# Fitting a minibinder to a RES domain protein

The surface this binder covers is largely hydrophobic: one face of a helix with a glutamate near its end, flanked by strands and loops rich in aromatic and aliphatic side chains. It belongs to a RES domain-containing protein from Gammaproteobacteria, and the 68-residue minibinder meets it with two helices and their adjoining loops.

Target sequence: MTERVLWRISNFKDLSGIGGTKVSGRWHTKGHPVVYLADWPATSLLEVLVHLELSMDELPEHFTLLRVELPDSISVIDGHDHLNEDWQMDVLATRKIGDRWLQGEESLLYRVPTAIVPANCNYLFNPLHPDAASAKLTAFDFPADKRLF

Starting binder: MSARERKRARQERLARAFQIAFRILAFLFPEIGAEGIYQQVLAMAAGYDPSTARFLERRLRPLYEELQ

Predicted complex (target, then binder):
């Protein structure tokens, strides 16, 4: 039996997407439950470290890596085909795309490019989609220990 | 700040982020091993422009050698 494994750095150890209701992201307007997942743990880590311009001394003492397992049979729509060349600079356009997908409930996942890590991708996860319950969540808590660096 | 200086600053910030991510992953996934993690992060680094990809590889290599 095959599984899809996706990743997220988050202090919230659930997939409710409540953060999306409170804060807008690149692919959604606030008010939408949504979870942003990465294709690989390094993608998630790099986005946090680069986006927030954090150094080792500025990392929180503890953060959590979430491992999300989904059946390979779950629905995925590939969002790359509908993007123009300057999507990275046009957040209003990417938000409209994500909002439309979230409202339509057409798939559990929506695959999108990353703004920071060209070789990799992110997946939007719709907590309101019926298949959201199939997700199995494991959390890895780790300290940002300077001795590791 | 000039365009050249901005690119260098971004390369330095990316290299630091890559080094931190590499150490964290090597710690969290000992079953994959440092070699497996290294090859994965190099593949990610290769997605940037050639000068940035080379810069990242040069900054990752000593760290990988340290973890051997």
């Amino acid at each position: 039996m095959t599984e899809r494994v996706l990743w997220r750095i988050s202090n919230f150890k659930d997939l409710s997407g409540i953060g999306g209701t409170k804060v807008s992201g690149r692919w959604h307007t606030k008010g939408h439950p949504v979870v942003y997942l990465a294709d690989w743990p390094a993608t998630s880590l790099l986005e946090v470290l680069v986006h927030l311009e954090l150094s080792m001394d500025e990392l929180p003492e503890h953060f959590t890596l979430l491992r999300v397992e989904l059946p390979d049979s779950i629905s995925v729509i590939d969002g790359h085909d509908h993007l123009n060349e300057d999507w990275q600079m046009d957040v209003l356009a990417t938000r409209k795309i994500g909002d439309r997908w979230l409202q339509g409930e057409e798939s559990l996942l929506y695959r999108v490019p990353t703004a920071i890590v060209p070789a990799n991708c992110n997946y939007l996860f719709n907590p309101l989609h019926p298949d959201a319950a199939s997700a199995k969540l494991t959390a890895f808590d780790f300290p940002a220990d300077k001795r590791l660096f | 700040m000039s365009a050249r200086e901005r690119k260098r600053a971004r390369q330095e910030r990316l290299a630091r982020a890559f080094q931190i991510a590499f150490r964290i992953l090597a710690f969290l996934f000992p079953e994959i091993g440092a070699e497996g993690i290294y090859q994965q992060v190099l593949a990610m680094a290769a997605g940037y422009d050639p000068s940035t990809a080379r810069f990242l590889e040069r900054r990752l290599r000593p760290l990988y050698e340290e973890l051997q």

Every structure and change in binding described here is a computational prediction, not an observation. Each variant makes one swap in the template, meaning the best design so far, and is compared with it.

## Along the binder's two helices

Q: Binder Leu28, late in the first helix, rests on target Phe142. What does Leu28 to Tyr do?

A: Predicted affinity falls, so Leu stays. Tyr still meets Phe142, but other contacts shift, with binder Arg23 and Ile24 losing target Phe149. The larger ring may displace its neighbours.

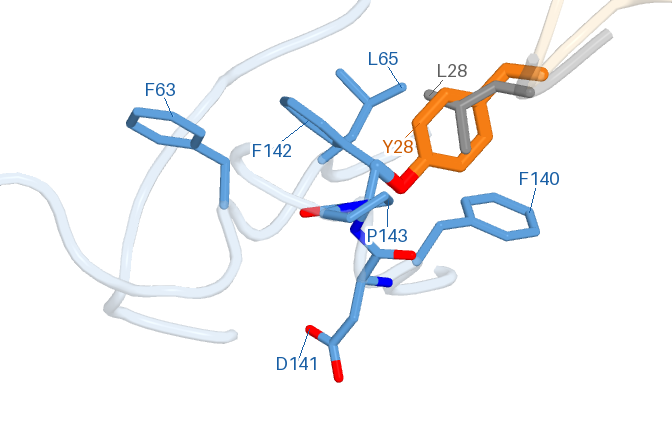
Leu28 to Tyr near target Leu65, Phe140 and Phe142, with the old side chain gray, the new one orange and target residues blue. These views use one predicted model apiece and draw its polar contacts as dashes; the text goes by what most predictions agree on, which may be fewer bonds.

Q: Binder Ile20 lies against target Leu49, Ser55 and Met56. How does Ile20 to Thr fare?

A: It performs about the same in silico and is not kept. Thr holds Leu49 and Met56, which may be enough, although the salt bridge from binder Arg13 to target Glu53 disappears.

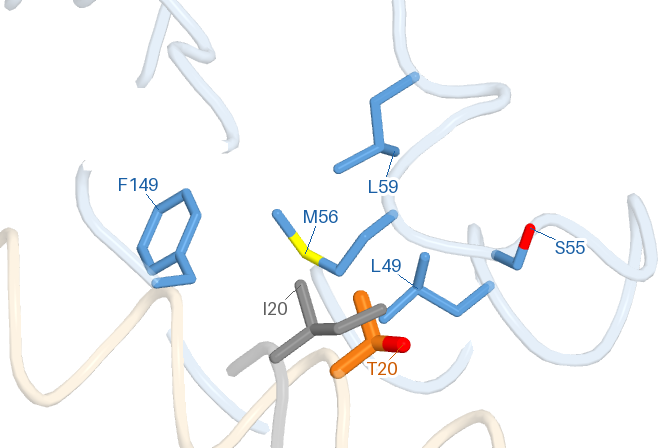
Ile20 to Thr beside target Leu49, Ser55 and Met56.

Q: On the second helix, binder Ala43 grazes target Ala119. Does Ala43 to Ser matter?

A: Predicted affinity holds steady, and the template is unchanged. Ser makes the same marginal contact, so its hydroxyl probably has little to work with.

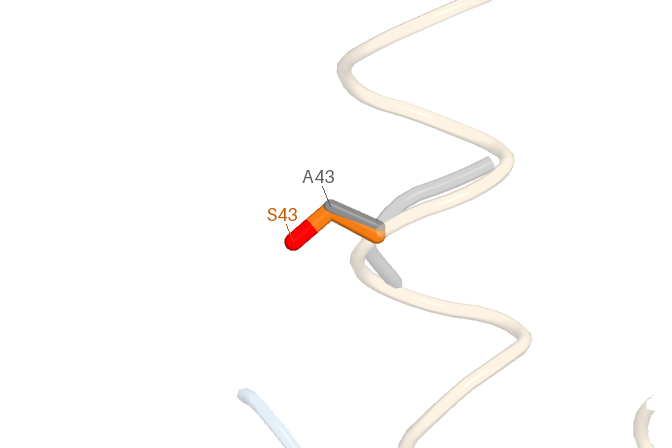
Ala43 to Ser, with no target residue close enough to draw.

Q: Back on the first helix, binder Arg23 leans on target Phe149. What about Arg23 to Ile?

A: This variant underperforms in silico and is dropped. Ile also touches Phe149, so the contacts do not explain the loss.

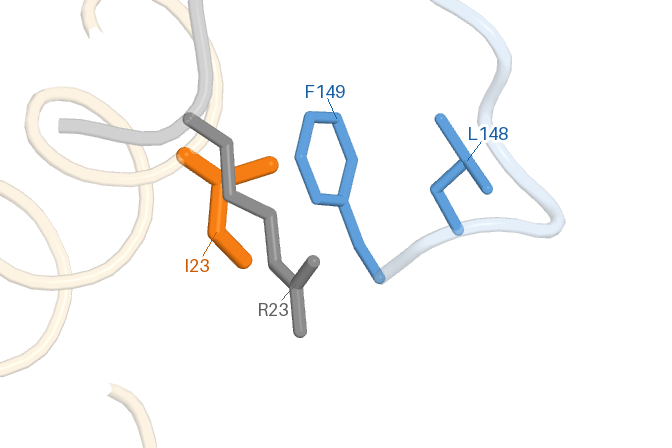
Arg23 to Ile next to target Leu148 and Phe149.

Q: Binder Arg13 lies against target Glu53 and forms a salt bridge with it. What follows from Arg13 to Asn?

A: Predicted affinity rises, and Asn13 enters the template. Asn still touches Glu53 and hydrogen-bonds to the backbone of target Val50. A compact fit against this helix may be worth more than the charge pair.

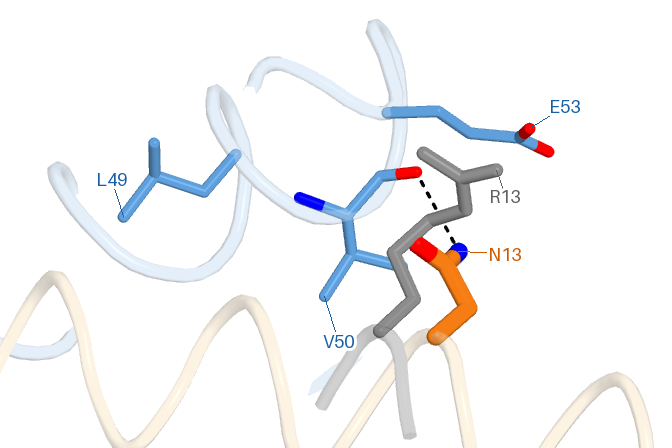
Arg13 to Asn facing target Leu49, Val50 and Glu53.

## Around the target loop from Ile116 to Asn120

Q: Binder Met44, on the second helix, nestles among target Ala42, Thr43, Leu46 and Asn120. How does Met44 to Asp compare?

A: It is far less likely to bind, by the model, and Met stays. Asp hydrogen-bonds to target Trp40 and Asn120 but gives up the packing. Those bonds probably cannot repay the cost of putting a charge in a partly hydrophobic site.

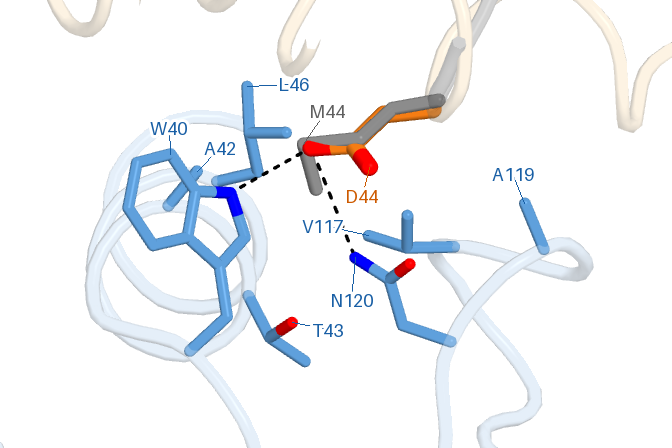
Met44 to Asp among target Trp40, Ala42, Leu46 and Asn120.

Q: Tyr48, in a binder loop, covers target Pro118 and hydrogen-bonds to the backbone of target Ile116. What happens with Tyr48 to Ser?

A: Predicted affinity falls sharply, so the swap is discarded. Ser makes no lasting target contact, though binder Met44 picks up target Val117. Ser has a hydroxyl too, but apparently lacks both the reach to use it and a ring to lay on the proline.

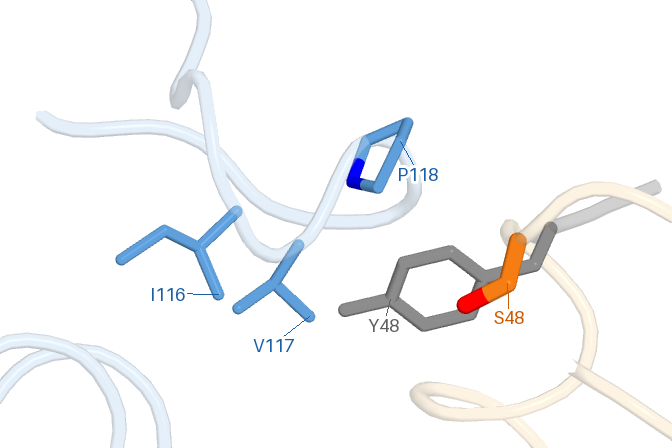
Tyr48 to Ser by target Ile116, Val117 and Pro118.

Q: Binder Met44 still touches target Ala42, Thr43, Leu46 and Asn120. What does Met44 to Ile give?

A: The variant underperforms badly in silico, and Met remains. Ile keeps Ala42 and Leu46 but misses Thr43 and Asn120. Hydrophobicity alone seems insufficient, and the site may need methionine's long, unbranched chain.

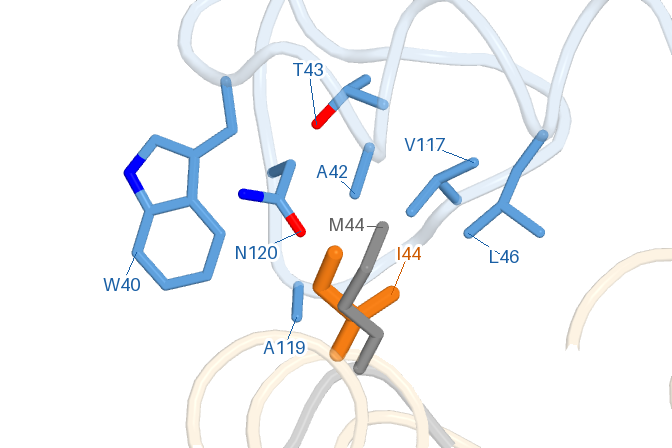
Met44 to Ile among target Ala42, Thr43, Leu46 and Asn120.

## The target helix and neighbouring Trp40

Q: Binder Asn13 touches target Glu53 and hydrogen-bonds to the backbone of target Val50. Where does Asn13 to Ile lead?

A: It outperforms the template in silico and is carried forward. Ile settles against Val50 and Glu53, and binder Arg16 now forms a salt bridge with Glu53, while binder Ala17 loses target Leu49. The likely benefit is nonpolar packing at this position, with a neighbour supplying the charge.

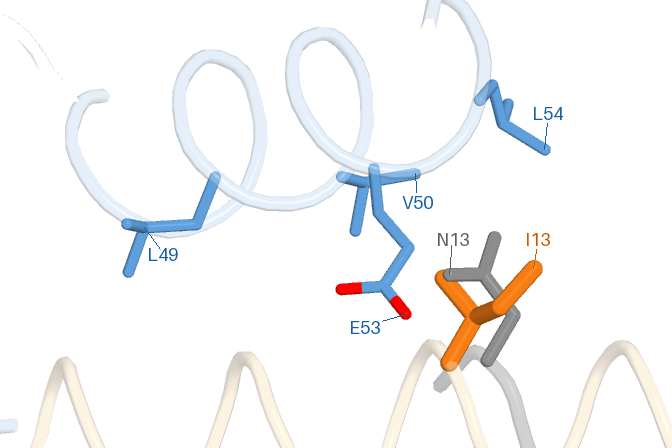
Asn13 to Ile against target Val50, Glu53 and Leu54.

Q: Binder Gln40, on the second helix, sits against target Trp40. What is the effect of Gln40 to Phe?

A: Binding becomes far less likely, by the model, so Gln stays. Phe also touches Trp40. Binder Ala17 regains target Leu49, but binder Ile13 loses target Val50 and binder Phe29 loses target Leu65, suggesting that the rigid ring shifts the whole binder.

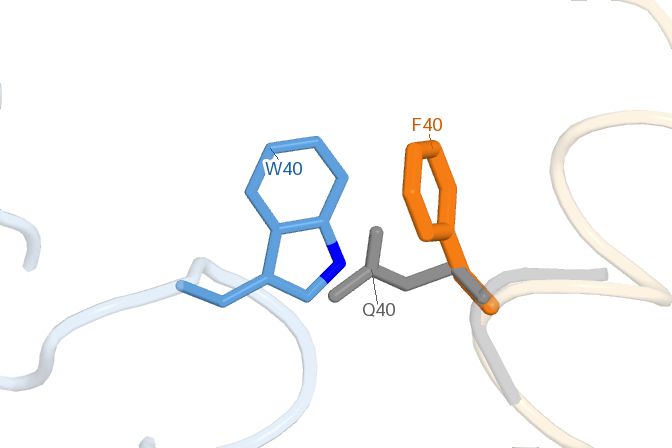
Gln40 to Phe beside target Trp40.

Q: Binder Ala21, on the first helix, contacts target Leu45 and Leu46. How about Ala21 to Val?

A: Predicted affinity rises, and Val21 joins the template. Val keeps both leucines and adds target Ala42, plausibly filling spare room. Elsewhere, binder Arg23 gains a hydrogen bond to the backbone of target Leu148, and binder Leu25 loses target Leu45.

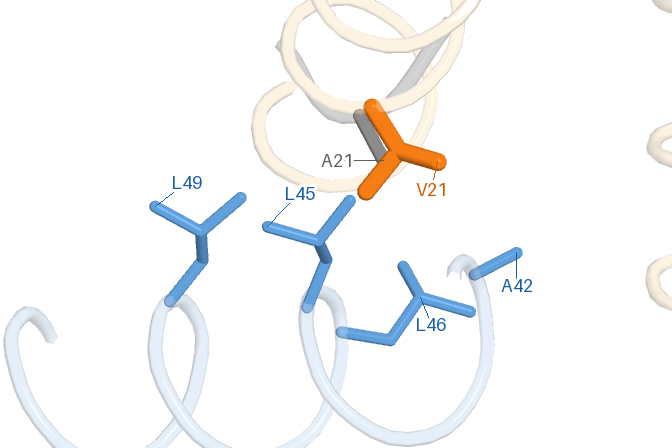
Ala21 to Val facing target Ala42, Leu45, Leu46 and Leu49.

Q: Binder Val41, on the second helix, has no consistent contact with the target. Does Val41 to Leu change anything?

A: The variant is more likely to bind, by the model, and becomes the template. Leu only brushes target Ala42, so the benefit may come indirectly, from how the helices settle. Binder Leu25 recovers target Leu45 and binder Leu28 reaches target Phe140, while binder Phe29 leaves target Pro41.

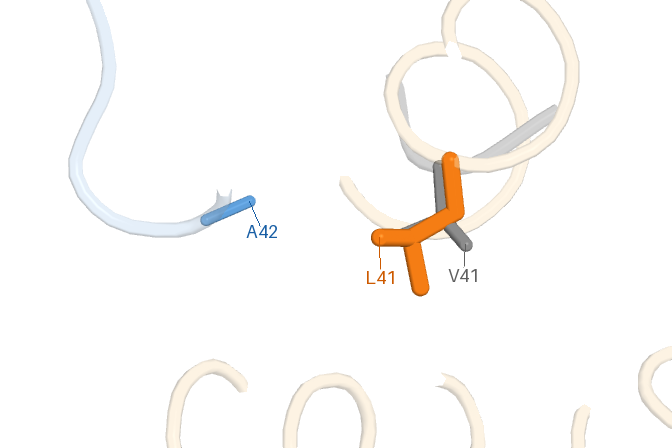
Val41 to Leu near target Ala42.

Q: Binder Val21 meets target Ala42, Leu45 and Leu46. What comes of Val21 to Ile?

A: The two are about level in silico, and Val stays. Ile adds target Leu49 and binder Leu14 gains target Leu46, but binder Leu25 and Met44 shed contacts. The gains and losses may cancel.

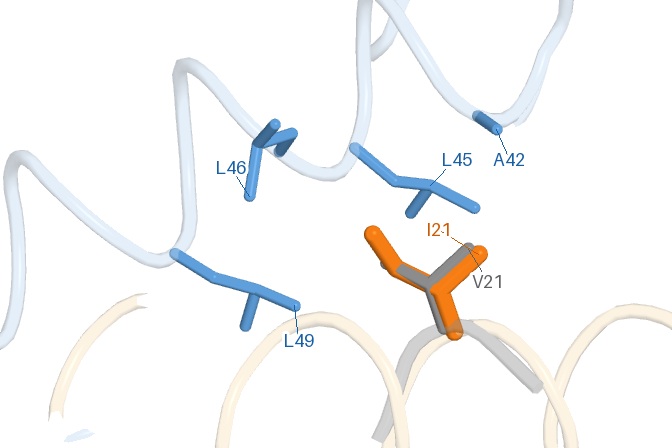
Val21 to Ile facing target Ala42, Leu45, Leu46 and Leu49.

Q: Binder Arg16 forms a salt bridge with target Glu53. How does Arg16 to Lys perform?

A: Predicted affinity is essentially unchanged, so the template keeps Arg. Lys makes the same bridge, suggesting that either positive side chain serves.

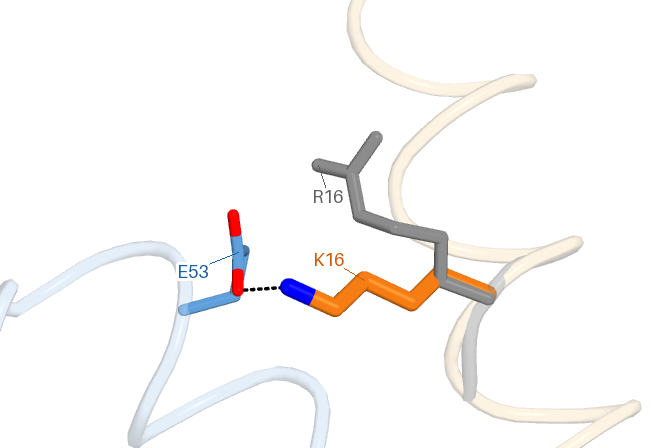
Arg16 to Lys opposite target Glu53.

## The target's strands and the rim of the site

Q: Binder Leu28 now contacts target Leu65, Phe140 and Phe142. What does Leu28 to Tyr do in this setting?

A: It underperforms in silico again and is set aside. Tyr keeps Phe142 but trades the other two for target Pro143 and Leu148, hydrogen-bonding to the Pro143 backbone. Binder Phe29 also loses target Trp7. In both settings, the bulkier ring seems to disturb nearby packing.

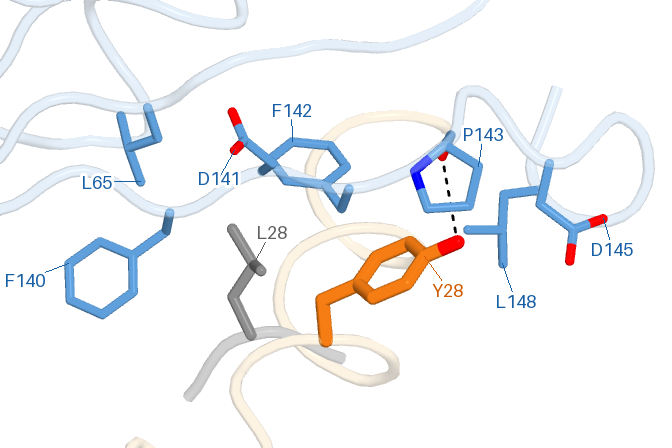
Leu28 to Tyr among target Leu65, Phe140, Phe142, Pro143 and Leu148.

Q: Binder Gln40 still rests on target Trp40. What about Gln40 to Asp?

A: Binding is about as likely as before, by the model, and Gln is retained. Asp keeps the Trp40 contact, which may suffice even though binder Leu25 loses target Ala42 and binder Met44 loses target Thr43.

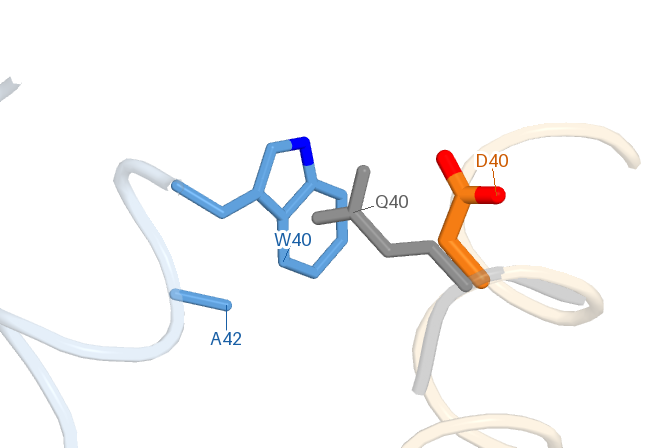
Gln40 to Asp near target Trp40 and Ala42.

Q: Binder Leu14, on the first helix, just skims target Val50. What does Leu14 to Trp bring?

A: Predicted affinity hardly moves, and Leu stays. Trp lies against target Val50 and Ile116 and hydrogen-bonds to the Ile116 backbone. The contacts leave it unclear why this yields no gain.

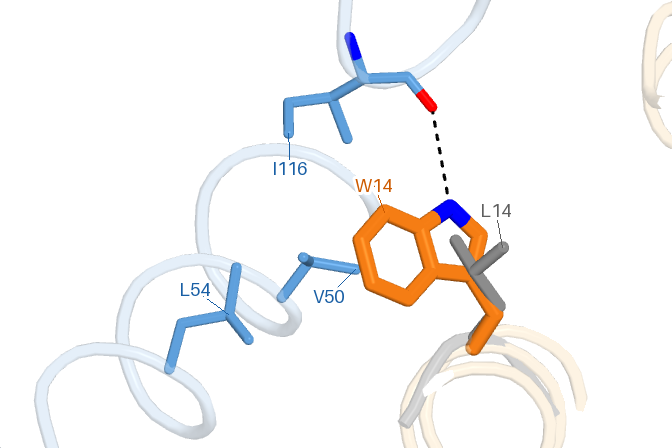
Leu14 to Trp near target Val50, Leu54 and Ile116.

Q: Binder Phe29, in the loop after the first helix, touches target Trp7, Leu65 and Phe140. How does Phe29 to Leu turn out?

A: Predicted affinity falls steeply, so Phe is kept. Leu holds Trp7 and Phe140 but exchanges Leu65 for target Pro41, and binder Ile24 and Phe27 both lose target Leu148. The broad ring probably seats this end of the binder in a way Leu cannot.

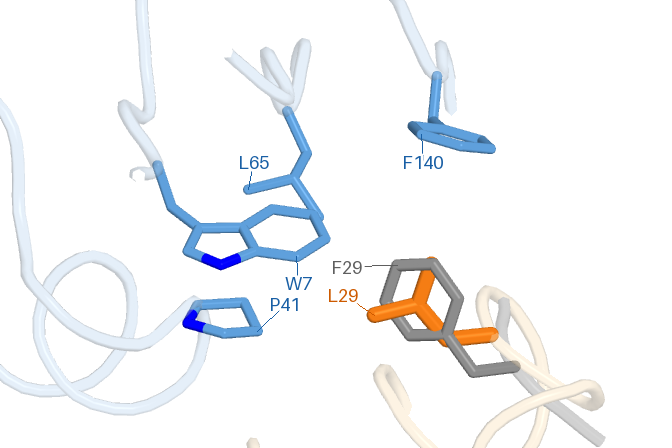
Phe29 to Leu among target Trp7, Pro41, Leu65 and Phe140.

Q: With binder Gln40 lying against target Trp40, what does Gln40 to Arg do?

A: It roughly matches the template in silico and is not adopted. Arg maintains the Trp40 contact, while binder Leu25 and Met44 lose some of theirs. Since Gln, Asp and Arg fare alike, the position seems to accept polar side chains regardless of charge.

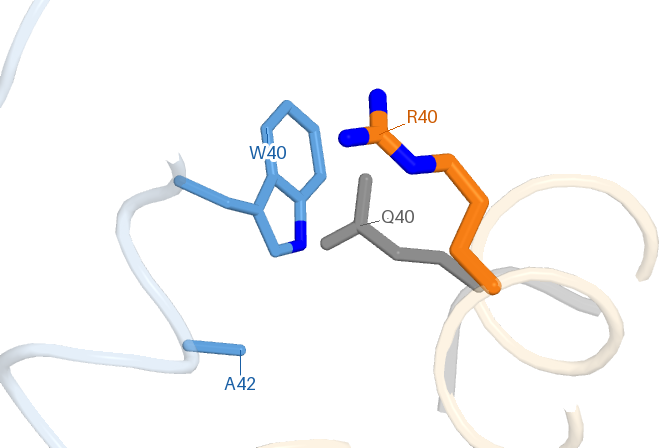
Gln40 to Arg near target Trp40 and Ala42.

## What this target wants from a binder

The best design carries Ile13, Val21 and Leu41 in place of the starting Arg, Ala and Val. It far outperforms the starting binder in silico, and its interface is predicted with confidence.

Final binder: MSARERKRARQEILARAFQIVFRILAFLFPEIGAEGIYQQLLAMAAGYDPSTARFLERRLRPLYEELQ

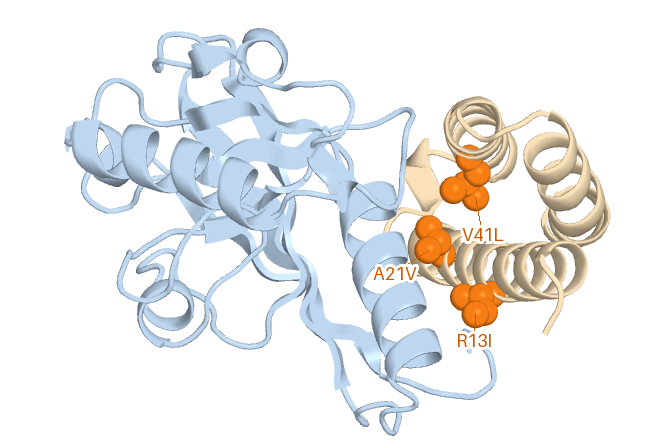
The final complex, with the target pale blue, the binder pale orange and side chains that differ from the start as orange spheres.

The predictions favor three binder anchors: an aromatic Phe29 against target Trp7, Leu65 and Phe140; a long, flexible Met44 between the target helix and Asn120; and Tyr48, which covers target Pro118 while reaching the Ile116 backbone. Every replacement tried at these positions sharply lowers predicted affinity.

Along the target helix, the model prefers branched hydrophobic side chains on the binder: Ile at 13, Val or Ile at 21, and Leu in a supporting role at 41. Either Arg or Lys at binder position 16 can pair with target Glu53, and binder position 40 suits a polar residue.

The swaps to avoid, by these predictions, are Phe at 40, Tyr at 28, Ile at 23, and those that shorten an anchor or give it a charge.